# A nanobody against a BON domain-containing protein

The target is a BON domain-containing protein from Actinoplanes rishiriensis, possibly a single domain of it.

Target sequence: MTPFTSGSPGEPDRGFAASPTPADVDLAVHAAHCLVEALAGDTYEIAVQAQNGVVVLEGVVASDRARTFAHRVVWAVPAVRDVSNRLVVA

Starting nanobody: QVQLVESGGGLVQAGGSLRLSCAVSGRVTDSLLIGWFRQAPGKEREFVATIYWGNGRTLYADSVKGRFTISRDTAKNMVFLQMNSLKIEDTALYYCAVGYLRDGTVYIRYGGDDYWGQGTQVTVSS

Folding the sequences together gives this model.
Amino acid sequence: MTPFTSGSPGEPDRGFAASPTPADVDLAVHAAHCLVEALAGDTYEIAVQAQNGVVVLEGVVASDRARTFAHRVVWAVPAVRDVSNRLVVA
Amino acid sequence: QVQLVESGGGLVQAGGSLRLSCAVSGRVTDSLLIGWFRQAPGKEREFVATIYWGNGRTLYADSVKGRFTISRDTAKNMVFLQMNSLKIEDTALYYCAVGYLRDGTVYIRYGGDDYWGQGTQVTVSS
């Protein structure tokens, strides 16, 4: 998937916040794969990150149905303890 | 802006092997996350394997672990899916797809049908 935004990703900010663990990264990647599977045919732009089993979803989806479905899909991913759904409908 | 082209599908007997290729072009960066997905007739698309372009880390679906190997060639900008011990249930249209992983955050974007190209067909016969 190529980026759609006019603001291409810049260099990572390496400030003093805690770095994600390998397990956090694996969970974020797994959740993202599940979203790609589940949202096939939809238009979206989603950032997924995880920390200690909490998955945070940010970005844009096309409908409230898609926003709600994304939440349910991520909750079903193994090792997920909570979902912070910050997706907006555009 | 990255373009992906799948190739290498074909007809193979159960127990056989096949190697799929995904040619990567455009702005190739260490943040790329290149994955394979497949869709069998009458089934939903499912994740198969992914590779992190920057460091070569790999993740596999349980259904293919131990049989399939994803790899990359950074000099040729290629991703490969080596499929061994093929089963009839591996029959599917295989797609490669791109995401971005930066500082622990995964970015995925899909705008209608442009995420999924035509794919490459793998058919496993008995």
């Amino acid at each position: 998937m190529t980026p759609f935004t006019s603001g291409s990703p810049g260099e990572p900010d390496r400030g003093f916040a805690a770095s994600p663990t390998p397990a956090d990264v694996d969970l974020a990647v797994h959740a993202a794969h599940c979203l790609v599977e589940a949202l096939a045919g939809d238009t979206y732009e989603i950032a997924v990150q995880a920390q200690n089993g909490v998955v945070v979803l940010e970005g844009v989806v096309a409908s409230d149905r898609a926003r709600t479905f994304a939440h349910r899909v991520v909750w079903a991913v193994p090792a997920v303890r909570d979902v912070s759904n910050r997706l907006v409908v555009a | 802006q990255v373009q992906l082209v799948e190739s290498g599908g074909g007809l193979v007997q159960a127990g056989g092997s096949l190697r799929l290729s995904c040619a990567v072009s455009g702005r190739v960066t260490d943040s790329l996350l290149i994955g394979w997905f497949r869709q069998a007739p009458g089934k939903e698309r499912e994740f198969v394997a992914t590779i992190y372009w920057g460091n070569g880390r790999t993740l596999y679906a349980d259904s293919v672990k131990g049989r399939f190997t994803i790899s990359r060639d950074t000099a040729k900008n290629m991703v490969f899916l080596q499929m061994n011990s093929l089963k009839i249930e591996d029959t599917a249209l295989y797609y490669c797809a791109v995401g971005y992983l930066r500082d622990g955050t995964v970015y995925i974007r899909y705008g209608g049908d442009d995420y999924w190209g035509q794919g490459t067909q793998v058919t496993v016969s008995s």

The site comprises a helical face from target P22 to L39, a loop from A40 to T43, and a strand from Y44 to Q49. The binder's CDR3 pairs with the strand, while its framework and other loops cover the helix. Numbering runs sequentially along each chain, without an antibody scheme. All structures, and every judgment that an edit strengthens, weakens or preserves binding, come from computation rather than measurement.

## CDR3 and the CDR2 rim

Trial 1 makes R102E, at a CDR3 arginine with no stable target contact. Given this edit, the model expects essentially unaltered binding. The glutamate also finds no partner, which may explain why reversing the charge matters so little. The starting design stays.

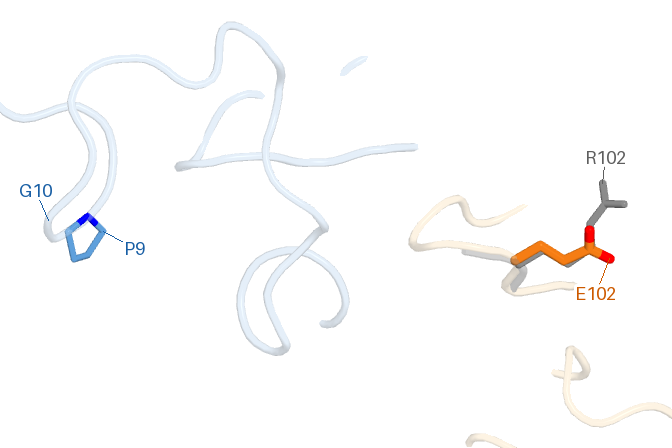
R102E near target P9 and G10, with the old side chain gray, the new one orange and target residues blue. Throughout, dashed lines are the polar contacts of just the one model drawn; the discussion ignores those that don't recur across predictions.

Trial 2 makes Y100R/R109I/Y110D. Y100 has no lasting contact, R109 touches target P3 and F4 and forms a salt bridge with E45, and Y110 lies against target Y44, pairing with its backbone. Against the best design so far, predicted binding is about a tie, and the edits are dropped. R100 stays free, I109 touches E45, and D110 preserves both Y44 contacts. The salt bridge may be dispensable, though the other edits could mask its loss.

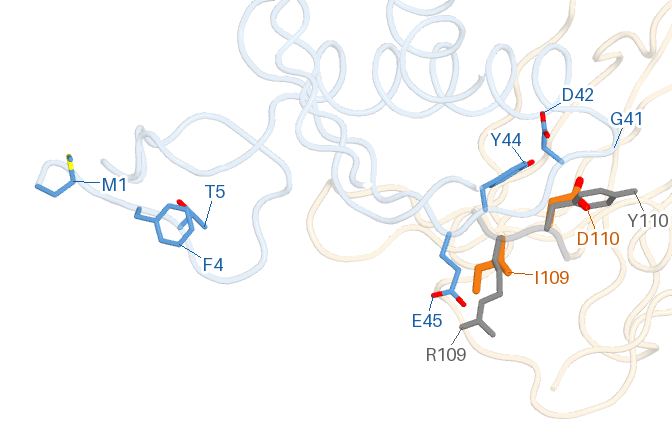
R109I and Y110D with target F4, G41, D42, Y44 and E45.

Trial 3 makes R57N in CDR2, where the arginine forms a salt bridge with target D26. Following this edit, the complex shows impaired binding in the prediction. N57 only grazes target H33, and the binder shifts, trading several contacts. The long, positive side chain probably helps anchor this rim, so R57 stays.

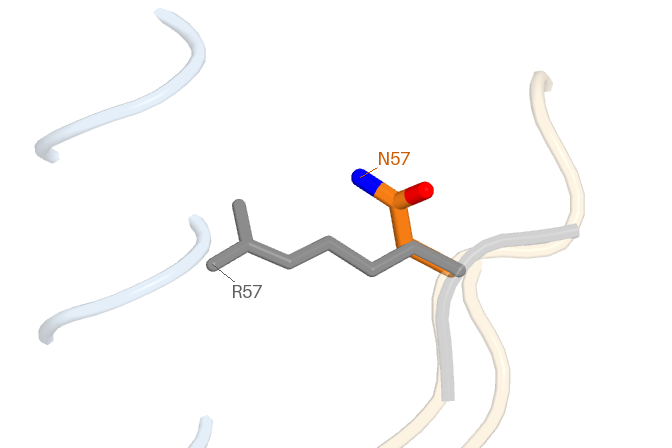
R57N, with the old binder laid onto the new pose and no target residue close enough to draw.

Trial 4 makes Y100L/D103W. Y100 has no stable contact, and D103 only brushes target P20. Benchmarked against the best design so far, the variant ranks lower for predicted binding and is set aside. The new residues are just as detached, so the contacts do not explain the loss.

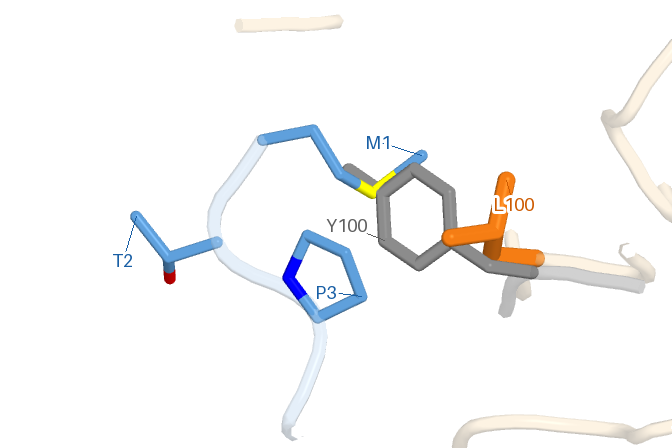
Y100L near target M1, T2 and P3.

## The target's loop and strand edge

Trial 5 makes Y110E alone, replacing the ring that rests on target Y44. The model expects improved binding, and this becomes the best design so far. E110 retains the backbone pairing and packing with Y44, adding hydrogen bonds to that residue and to the backbone of target G41. Binder R45 also gains a hydrogen bond to the backbone of target V36. Glutamate plausibly offers both the reach and the hydrogen-bond acceptors this corner can use.

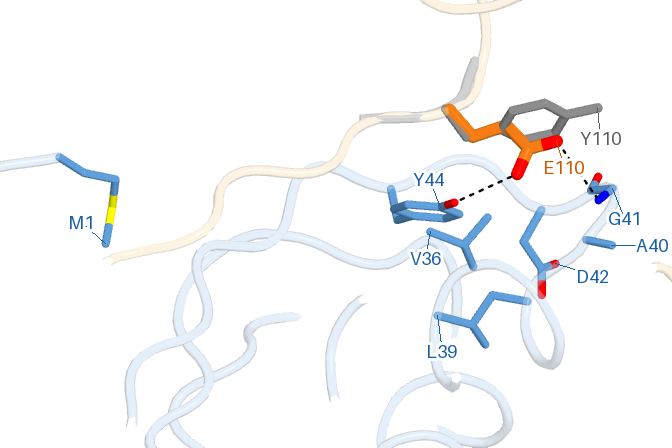
Y110E with target V36, L39, A40, G41, D42 and Y44.

Trial 6 makes Y52W/R109L/G111S. Y52 touches target V25 and V29 and hydrogen-bonds to D26, R109 pairs with target E45, and G111 skims target D42 and T43. In predicted binding, the best design so far has a large advantage and stays. W52 loses its hold, L109 touches E45 without a salt bridge, and S111 makes a backbone hydrogen bond to T43. Binder R45 lets go of target V36 and A40, and E110 loses a hydrogen bond to Y44. No single edit can be blamed.

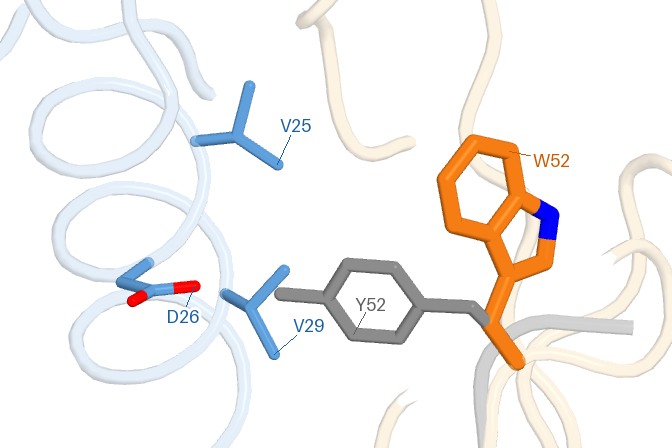
Y52W with target V25, D26 and V29.

Trial 7 makes E110N/G111H, changing the glutamate bonded to target G41 and Y44 and the lightly touching glycine beside it. The modelled complex shows impaired binding, so neither edit is kept. N110 preserves the backbone pairing but swaps its other hydrogen bonds for one to the backbone of target D42, while H111 bonds to target E45. Binder R45 again loses its contacts, suggesting that the new bonds come at the cost of the surrounding fit.

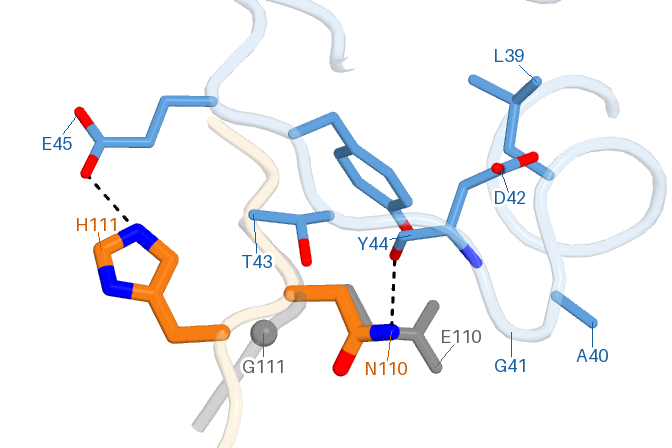
E110N and G111H with target G41, D42, T43, Y44 and E45.

Trial 8 makes T105I/Y107G. Both old residues rest on target A47, and T105 also touches and hydrogen-bonds to target Q49. The variant ranks far below the best design so far in predicted binding and is dropped. I105 touches Q49 but has no hydroxyl to bond with it, and G107 leaves A47 almost uncovered. Either loss could loosen the strand pairing, as could glycine's flexibility.

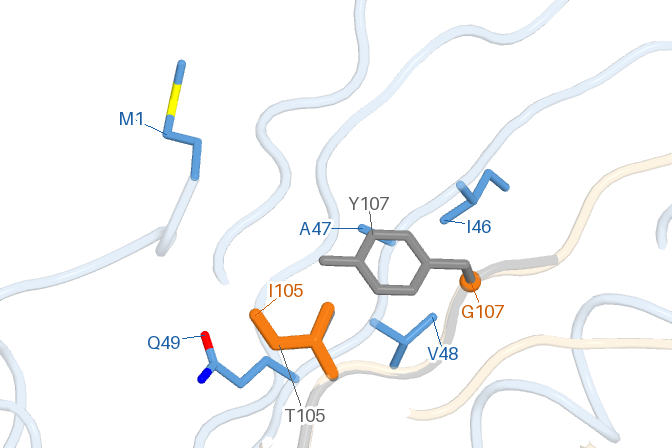
T105I and Y107G with target I46, A47, V48 and Q49.

Trial 9 makes T105S/V106I/E110M. T105 holds target A47 and Q49, and E110 holds G41 and Y44. Between them, V106 sits against target A28, V29 and A32 and pairs with the V48 backbone. Given these edits, the model expects greatly diminished binding, and they are discarded. I106 keeps valine's contacts, but S105 hardly reaches the strand, M110 retains only packing and backbone pairing, and the binder shifts. Weakened polar anchors at both ends of the strand are a plausible cause.

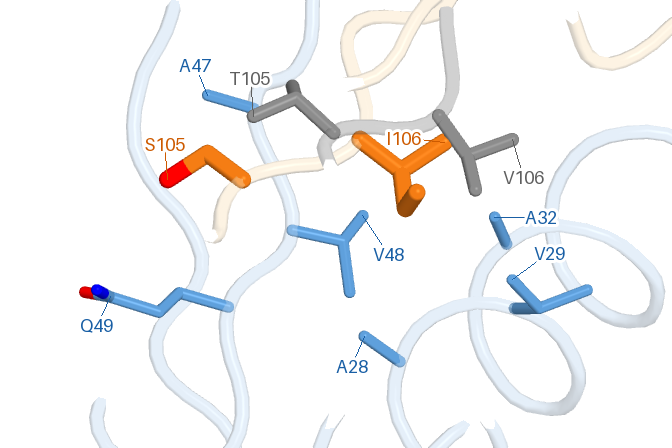
V106I and T105S with target A28, V29, A32, A47, V48 and Q49.

Trial 10 makes R109P/E110R, at the residues holding target E45, G41 and Y44. Predicted binding heavily favors the best design so far, which stands. Both new residues merely graze Y44, whose backbone now pairs with binder G111. Proline may distort the strand, and arginine cannot accept hydrogen bonds as glutamate does, but their effects are not separated.

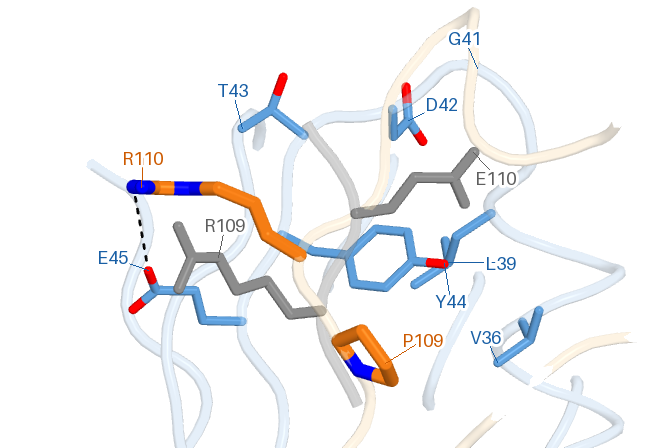
E110R and R109P with target G41, D42, T43, Y44 and E45.

## The helical face and nearby loops

Trial 11 makes L101K, where the leucine rests against target V25. Following this edit, predicted binding is severely impaired, and L101 stays. The model cannot place the variant reliably, so its contacts are unknown. A charged side chain probably suits this hydrophobic spot poorly.

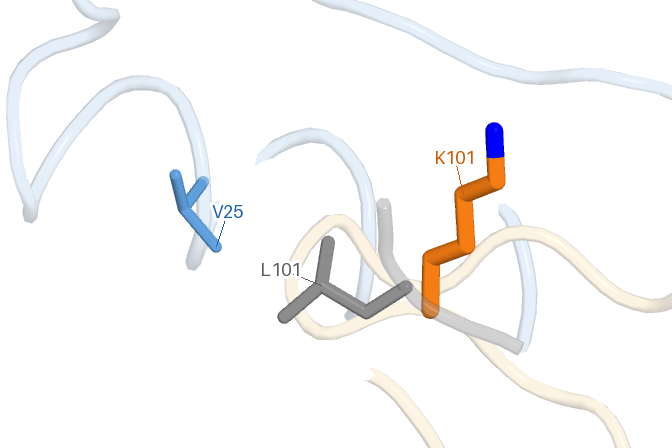
L101K beside target V25, with the variant laid onto the earlier design's pose.

Trial 12 makes T50S/R57D/Y107W. The old residues contact target H33, D26 and A47, respectively. Benchmarked against the best design so far, the variant ranks far lower for predicted binding and is dropped. Again no dependable pose emerges. Aspartate at 57 could repel D26, consistent with trial 3, but the other edits may contribute.

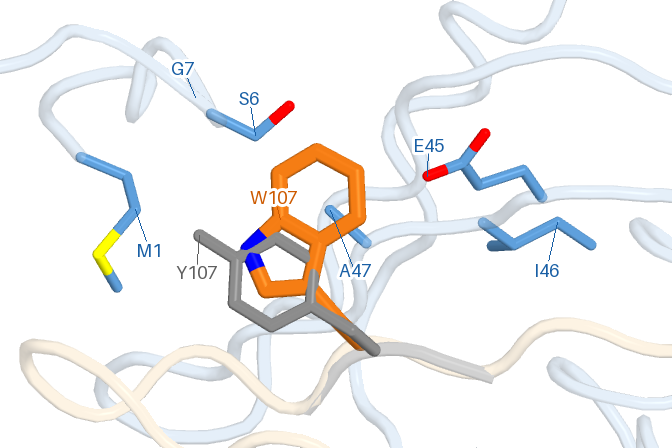
Y107W with target E45, I46 and A47.

Trial 13 makes G111T alone, at the glycine skimming target D42 and T43. The model expects diminished binding, so glycine stays. T111 only brushes T43, the binder shifts, and its R45 loses target V36 and A40. All three replacements at 111 coincide with that loss, suggesting that glycine's small size or backbone freedom helps the binder seat.

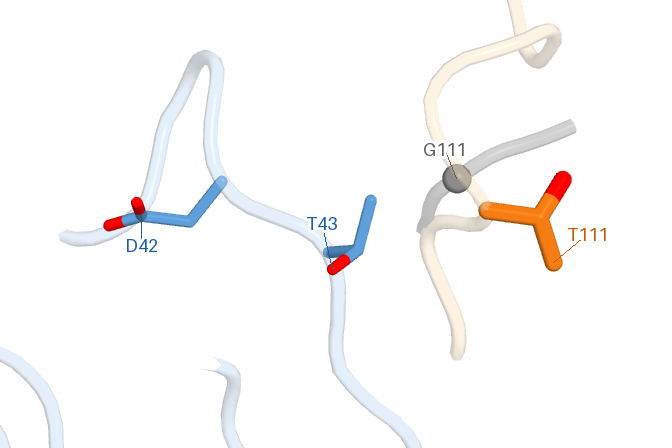
G111T with target D42 and T43.

Trial 14 makes R102E/G112D, at two positions without stable target contacts. The predicted advantage goes to the variant, which becomes the best design so far. Neither new residue engages the target. Elsewhere, binder L33 and L59 gain target V29 and H30, while Y52 loses V25. R102E alone was neutral, which points toward G112D, but that was before Y110E, and the mechanism is unclear.

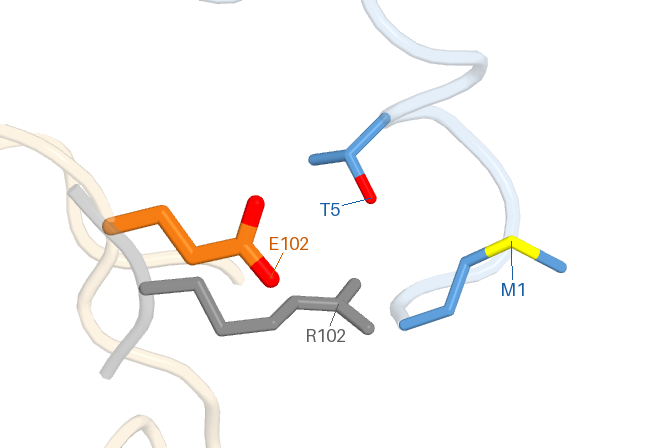
R102E near target M1 and T5.

Trial 15 makes V28I/Y52Q/I108V. V28 has no lasting contact, and Y52 touches target V29 and bonds to D26. I108 nestles among target A32, L35, V36, Y44 and I46, pairing with the I46 backbone. The modelled complex shows improved binding, and all three edits are carried forward. I28 stays free, Q52 only grazes target V25, and V108 keeps V36, Y44 and the backbone pairing. Contacts shrink, so they do not explain the gain, and no edit can be credited alone.

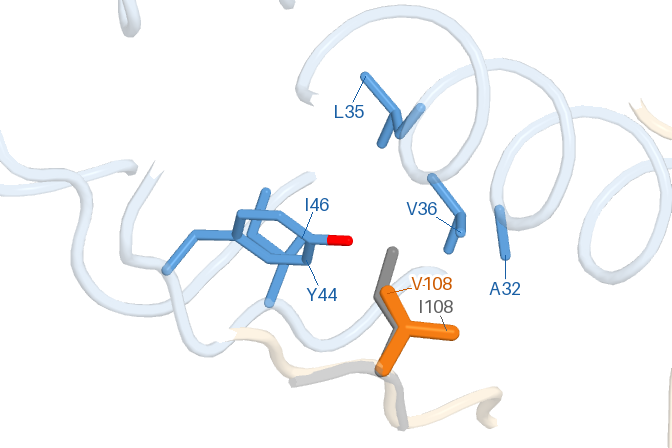
I108V with target A32, L35, V36, Y44 and I46.

Trial 16 makes S31N, at a CDR1 serine with no stable target contact. The variant ranks about equally with the best design so far for predicted binding and is not adopted. N31 also makes no lasting contact, which likely accounts for the tie.

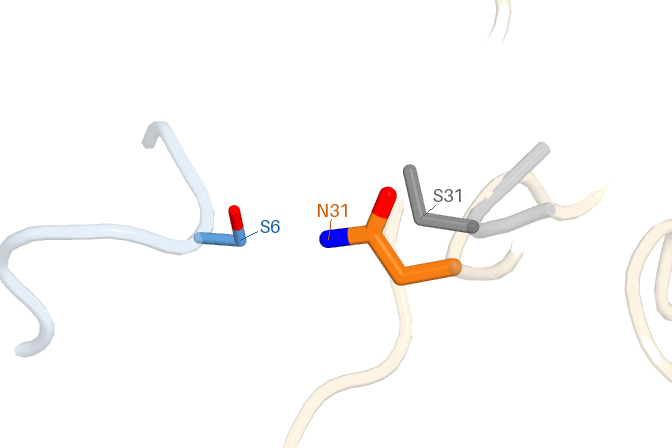
S31N near target S6.

## The whole interface

The best design overall comes from trial 15 and carries V28I/Y52Q/R102E/I108V/Y110E/G112D. Its predicted binding is far better than the start's, and its interface is modelled confidently.

Final sequence: QVQLVESGGGLVQAGGSLRLSCAVSGRITDSLLIGWFRQAPGKEREFVATIQWGNGRTLYADSVKGRFTISRDTAKNMVFLQMNSLKIEDTALYYCAVGYLEDGTVYVREGDDDYWGQGTQVTVSS

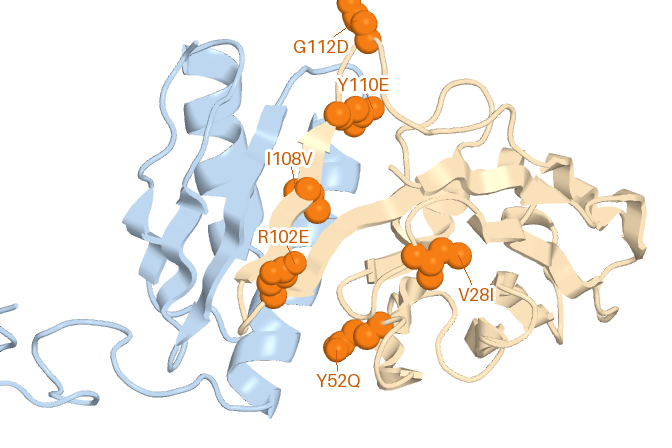
The final complex, with the target pale blue, the binder pale orange and side chains that differ from the start as orange spheres.

The predictions favor a CDR3 that extends the target's sheet, with binder 106, 108 and 110 pairing with the backbones of target V48, I46 and Y44. Compact hydrophobic side chains suit 106 and 108, and glutamate suits 110. T105 and Y107 cover target A47, with the threonine hydroxyl bonding to Q49. Binder R109 touches target E45, but its salt bridge is absent from the final model.

On the helix, the predictions favor arginine at binder 57 facing target D26 and leucine at 101 against target V25. Binder L33 and L59 cover target V29, while F37, R45, F47, T50 and W116 hold the stretch from target H33 to A40.

They disfavor removing the positive charge at binder 57, introducing one at 101, or giving 111 a side chain. With less certainty, since these edits came in groups, they also argue against proline at 109, arginine at 110, glycine at 107 and replacing T105.